The surface of glutamate racemase in question here has two parts. One is a loop near the N-terminus, rich in positively charged arginines and carrying a tryptophan. The other is a largely helical patch where leucines sit among polar side chains.

The target sequence is: MAKAHRHRRVQRHWRQRRLNVNAPIGVFDSGIGGLSVLRALQKALPHERFVYLADSAHAPYGEKTEAFVTQRTLTIALHLRAQHHIKALVVACNTATAAAIHALRALHPQLPLVGVEPALKPALALSRTGHIGVIATRGTVGSDKFARLLASLQAEAHFVVQACNGLALAIEQSTLPDQARAAQDQISHLLQTYTQAMGRFGTGPGDIDTLVLGCTHYVFVEDELRQLLGPDVQLLSTGEAVARQTQRLLAAADLLNTQAPHETAQPMRLLTTGDLQGLQAAAQRWLGLPPELCEAAPATLQA

The starting design, a 68-residue minibinder, is: MKEYNIKVRAPDDGDDDDDDEREYDLRIFMFDDEIVAYLTNEDGQASEIEPDDEDRAELRELAREEDE

Predicted structure:
């Protein structure tokens, strides 16, 4: 006998969960790097509420396995949806986007989802020499998503790709008061080492005239990069493009808030699985936010 | 986290006509004590379930039966 096709019969009483226009936008990063994206989102979408989550206990993701990054990303997305009722998710981590974006779309088919990717296409429009540098994490450089993006564009320009192992970690450590001096020395050393390895920067023939910041953390060292590379090298990040994409998706879903949040609604919450003081310091330093907006993530996420 | 994919049949949601049963794909994700579930209809349209406590118990039982 062929095995019979079976469907379990249930009574239809399950309510459809609806996304609420007044619900917050979730913003997730492995650590503090996503604060650069949150800053861009807040500027572009001043009437929206945000819940930011830094998985700082496991940061940086760029030095973790793809399987680990995927599992953490899915777990955090489920938490933000279930406990914070987010209406959209911004994955403000290049490594997490590269590893997990397809799995996230399958997990949350109705949720507006925005990832980040290196700004290679915009760099094509800006470069005059046709030589474009890309700094990114090892995880991003090794991902299939990055490989496909690069392959789709490499006939149009010469891309110099540098994996910057250790740089995101040093940036994370620079927000901790007792580690800041040593971390800053490491940042300076790594930036010099990695940019020297990439070749000559400038505006002459064969010079790299455009540098893509392929990790959200690298936005926070932009001033030092400008000092190293000179004023004529274009530095590109993704925060503004992410904010524009988030706005478009919310508008298309009728979820874009056009009014200031209700006076009792908390416009911004920041969570960390790691050191709370580190998140507080980073939020104050980079966004001017008071420490009261930061809190420890639930213990269930810290495992 | 554990994922379950279960085919179910249920009456049409907008009509009291008892001959109109539809097939759904029920996806259940279990994480710690949390549960997230989606119904996908025959047209491929997915919706997230907003479970109350009784719904959570039912979804957990469906998942347990699938493990058997």

Every structure and binding outcome here is a computer prediction, not a measurement.

Hypothetically, would E34A/S47T, on binder strands 3 and 4, make binding worse or better? The starting design has no reliable docked position, so the old residues have no contacts to describe. Better, the model predicts, and this becomes the working design. Ala34 grazes the target's Ala82 and Gln83, while Thr47 rests on target Gln16. Shedding a charge may help strand 3 approach the helical patch, though either substitution could be responsible.

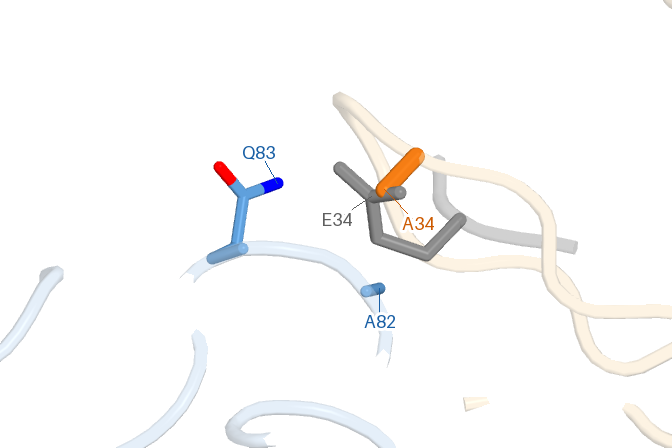
E34A beside target Ala82 and Gln83, with the old side chain gray, the new one orange and target residues blue. Dashes in these pictures mark polar contacts in a single prediction; the description keeps to bonds found in a majority of the models.

F31L/Y38L replaces two binder aromatics: Phe31 lies against target Leu78 and His79, and Tyr38 against target Leu78, Leu107 and His108. How does this variant compare with the working design? It is predicted to bind more weakly and is dropped. It no longer docks convincingly, perhaps because leucine cannot cover as much surface as one or both rings do.

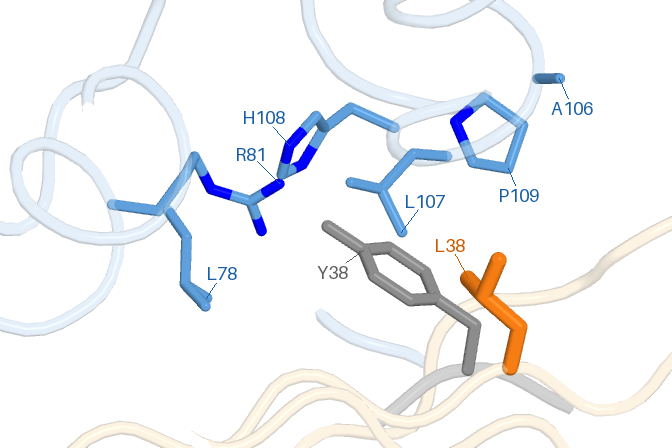
Y38L among target Leu78, Arg81, Leu107, His108 and Pro109.

Binder Arg9 touches target His7 and forms backbone hydrogen bonds with target Arg8 and Val10. Binder Glu50 bonds similarly to target Arg15 and leans on target Arg17. If we make R9I/E50L, do we lose affinity? Yes, predicted affinity falls sharply, and the working design stands. No reliable complex forms, suggesting that changing side chains can unsettle even a backbone pairing.

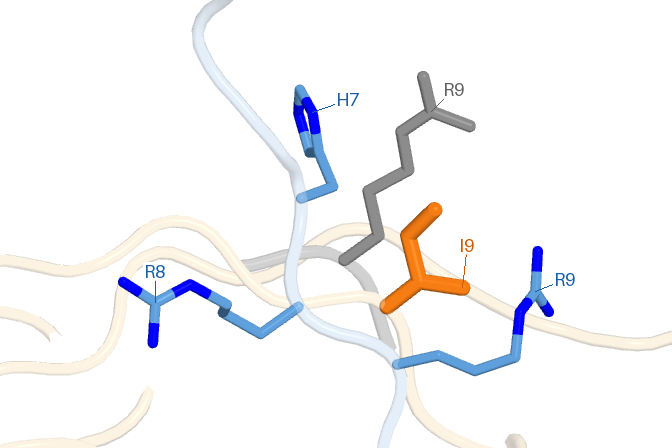
R9I beside target His7, Arg8 and Arg9.

Binder Glu23 grazes target His7, and binder Asp52 forms a salt bridge with target Arg12. True or false: E23N/D52W would outperform the working design? False, the two are predicted to tie, so nothing changes. Asn23 settles against target His7 and Trp52 against target Arg15. These gains may just offset the lost salt bridge and some lost packing elsewhere.

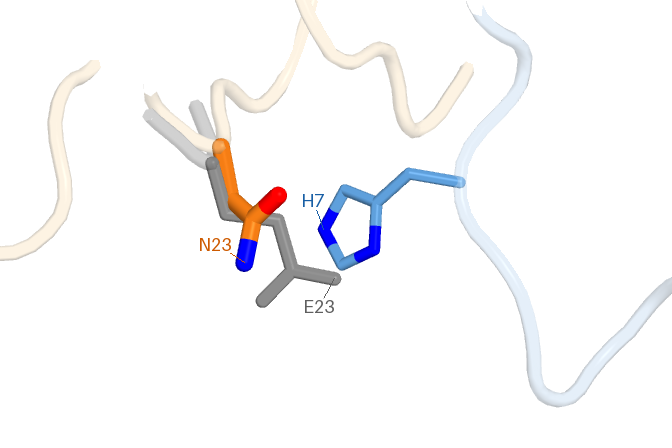
E23N next to target His7.

Binder Asp33 only brushes target Gln83, while Asp55, on the binder's helix, pairs with target Arg12 and touches target Trp14. Would D33L/D55Y outcompete the working design? No, it is expected to lose by a wide margin and is discarded. Its placement becomes uncertain. Removing an acid that faces so positive a loop is a plausible cause, though D33L may contribute.

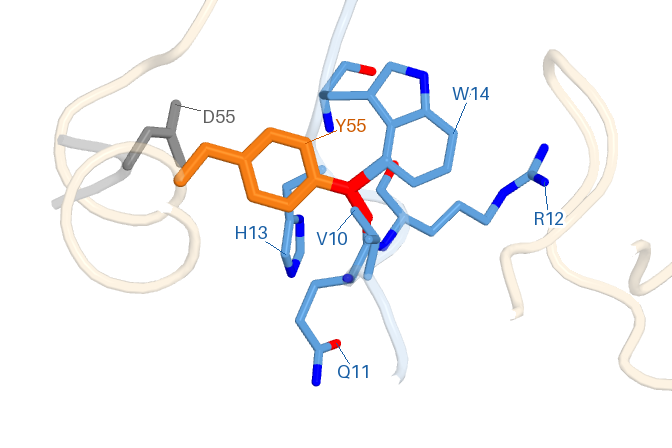
D55Y along the target stretch from Val10 to Trp14.

Binder Val8 sits against target Arg8 and Val10, and binder Glu21 forms a salt bridge with the target's Arg9. Would V8T/E21R make binding worse or better? Neither, by the prediction, and the pair is not kept. Thr8, similar in shape to valine, still touches target Val10, while Arg21 puts a positive charge near target Arg9. New packing by binder Pro11 and Met1 may make up for that repulsion.

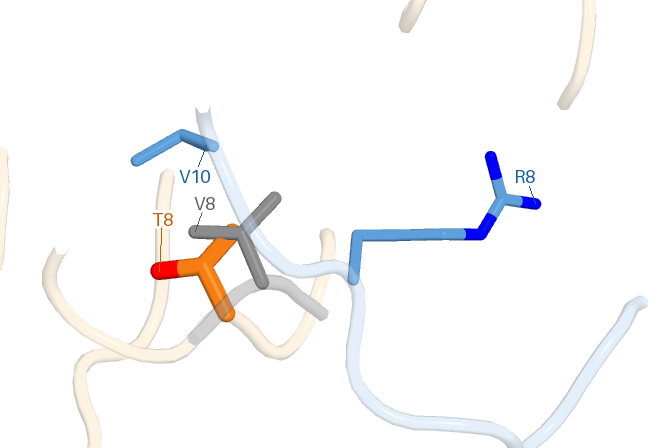
V8T beside target Arg8 and Val10.

E21L/F31Y alters the binder's salt bridge to target Arg9 and its ring against target Leu78 and His79. How does this variant bind compared with the working design? More weakly, according to the model, so it is set aside. There is no dependable structure to inspect, but the lost charge or tyrosine's added hydroxyl could be the cause.

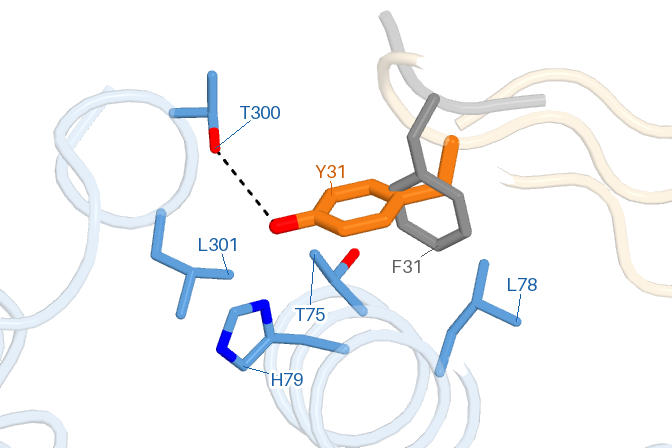
F31Y among target Thr75, Leu78, His79, Thr300 and Leu301.

Binder Asp33 lies at the edge of target Gln83, and binder Glu65 pairs with target Arg8. Does D33S/E65D cost affinity? No, predicted affinity is about the same, and the working design stays. Ser33 hydrogen-bonds to target Gln83, and Asp65 preserves the salt bridge, suggesting that either acid can serve there.

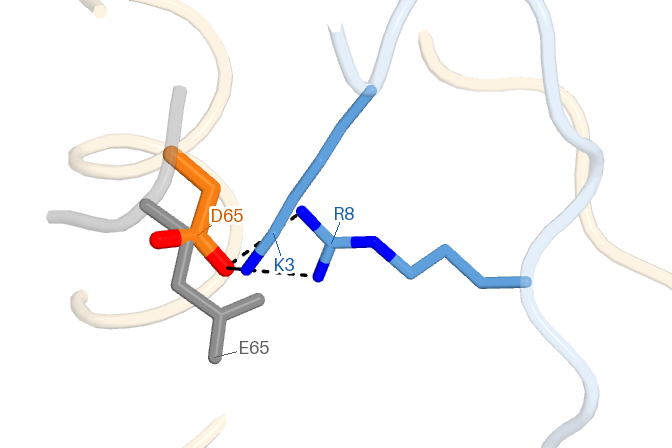
E65D near target Lys3 and Arg8.

Ala46, on binder strand 4, touches target Pro109 and makes a backbone hydrogen bond to target Gln110. Would A46I outcompete the working design? Yes, it is predicted to, and it is carried forward. Ile46 has the same partners, so the contacts alone do not explain the gain.

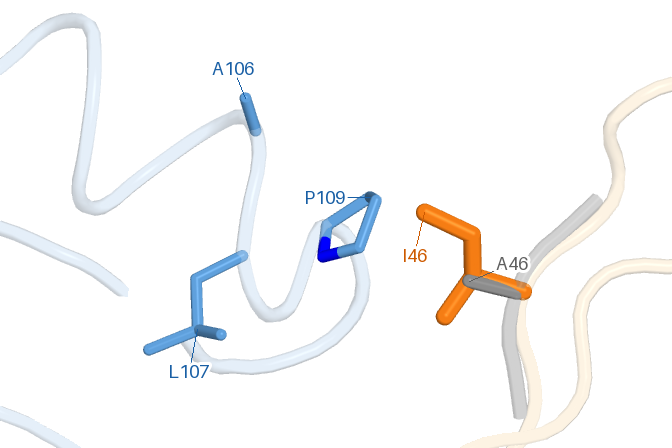
A46I beside target Ala106, Leu107 and Pro109.

The next round revisits binder Arg9, which runs alongside target His7, Arg8 and Val10, and also changes binder Gly14, a loop residue with no lasting target contact. True or false: R9I/G14N would outperform the working design? False, it is predicted to underperform and is dropped. Ile9 keeps the backbone bonds and adds contact with target Arg9, while Asn14 finds no steady partner. Binder Phe31 loses touch with target Ala82, but the contacts offer no clear explanation.

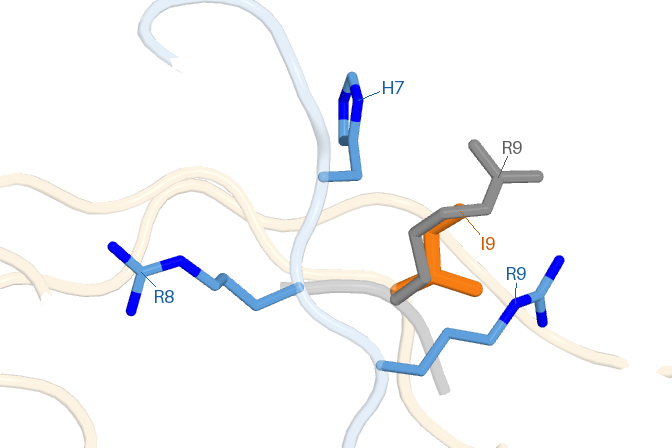
R9I with target His7, Arg8 and Arg9.

Binder Val8 rests on target Arg8 and Val10, and binder Glu50 on target Arg15 and Arg17. Would V8I/E50L make binding worse or better? Far worse, the model predicts, and neither is kept. The binder finds no settled position, possibly because both ends of its hold on the target loop change together.

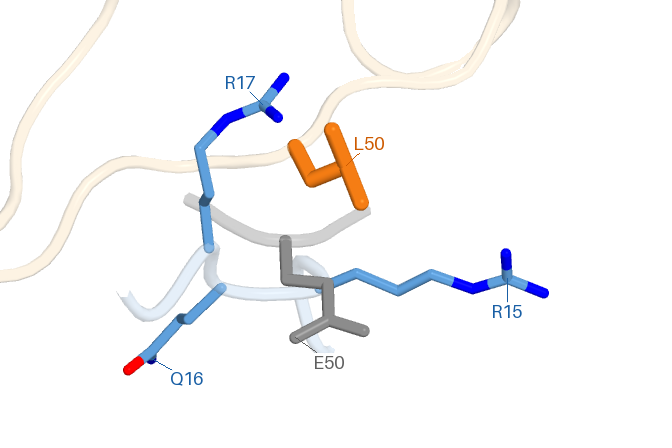
E50L beside target Arg15, Gln16 and Arg17.

D13I/F31H changes a binder loop aspartate that skims target Arg12, and the phenylalanine now lying on target Leu78, His79 and Ala82. How does this variant compare? It is predicted to bind more tightly and becomes the working design. Ile13 lies across target Trp14, Arg15 and Gln16, while His31 meets target Thr75. Extra nonpolar cover for the tryptophan is a plausible reason, although the two effects cannot be separated.

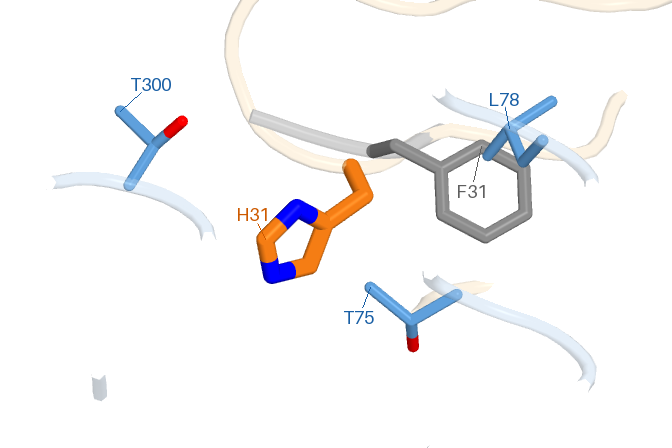
F31H near target Thr75, Leu78 and Thr300, with the old binder overlaid on the new pose.

Binder Asp32 rests on target Thr300, and binder Ile46 has its backbone bond to target Gln110. If we make D32G/I46A, do we lose affinity? No, the model predicts a gain, and both are adopted. Ala46 keeps the bond, and Gly32 only brushes target Thr300, against which binder His31 now settles. Since isoleucine earlier beat alanine at position 46, glycine's flexibility may be the source of the gain, though the surroundings have changed too.

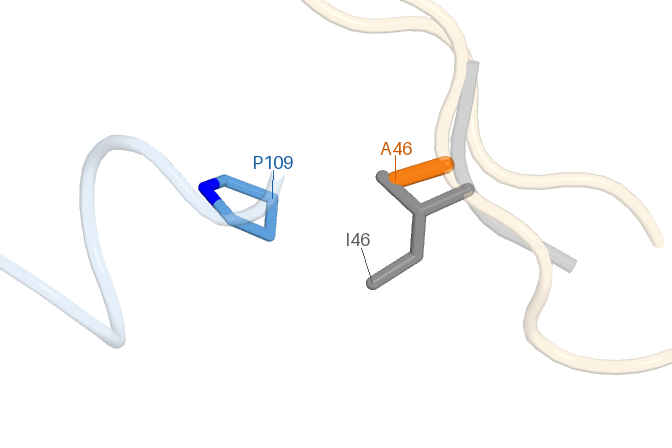
I46A next to target Pro109.

Binder Val8 touches target Val10, while binder His31 contacts target Thr75 and hydrogen-bonds to the backbone of target Thr300. True or false: V8D/H31L would outperform the working design? False, it is predicted to fall far short and is discarded. No convincing complex remains, perhaps because aspartate brings charge to a nonpolar contact and leucine's side chain cannot hydrogen-bond.

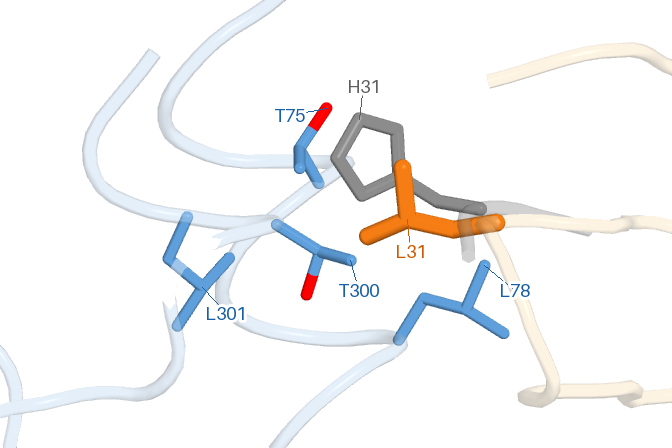
H31L among target Thr75, Leu78, Thr300 and Leu301.

Phe29, on binder strand 2, lies against target Leu78 and Leu107. Binder Glu50 bonds to the backbone of target Arg15 and now forms a salt bridge with target Arg17. Would F29L/E50L outcompete the working design? Yes, it is expected to, and both are kept. Leu29 touches the same leucines, and Leu50 gives up the salt bridge but retains the backbone bond and contact with both arginines. Leu29 may simply fit better. The earlier setbacks with E50L probably reflect its companion substitutions or the design it was made in.

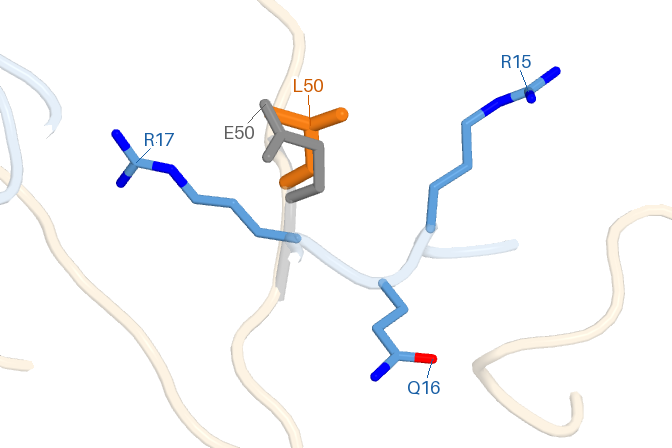
E50L alongside target Arg15, Gln16 and Arg17.

This is the best design overall, predicted to bind far better than the start, with a confidently modelled interface. It carries D13I/F29L/F31H/D32G/E34A/S47T/E50L, and its sequence is: MKEYNIKVRAPDIGDDDDDDEREYDLRILMHGDAIVAYLTNEDGQATEILPDDEDRAELRELAREEDE

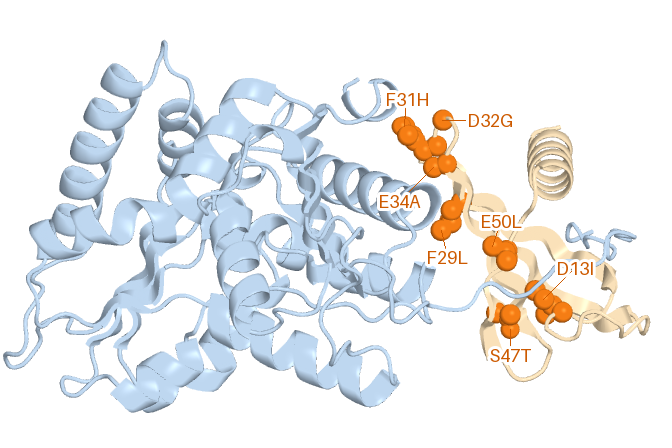
The whole final complex, with the target pale blue, the binder pale orange and side chains that differ from the start as orange spheres.

Along the target's arginine-rich loop, the predictions favor backbone pairing through binder positions 7, 9, 48 and 50, supported by acids. Binder Asp52, Glu54 and Asp55 meet target Arg12, and binder Glu65 and Glu66 meet target Arg8. Not every salt bridge appears essential, since variants lacking those at binder positions 21, 50 or 52 can hold their own. Target Trp14 draws nonpolar cover from binder Ile13, Leu26, Leu39, Ile49, Leu59 and Leu62.

On the helical patch, the predictions favor a binder with nonpolar Leu29 and Val36, aromatic Tyr38, hydrogen-bonding His31, and small residues at 32 and 34. The binder substitutions to avoid are leucine at 31 or 38, isoleucine at 9, a larger or charged residue at 8, and tyrosine in place of Asp55. Each appears only alongside another substitution, so its individual cost remains an inference.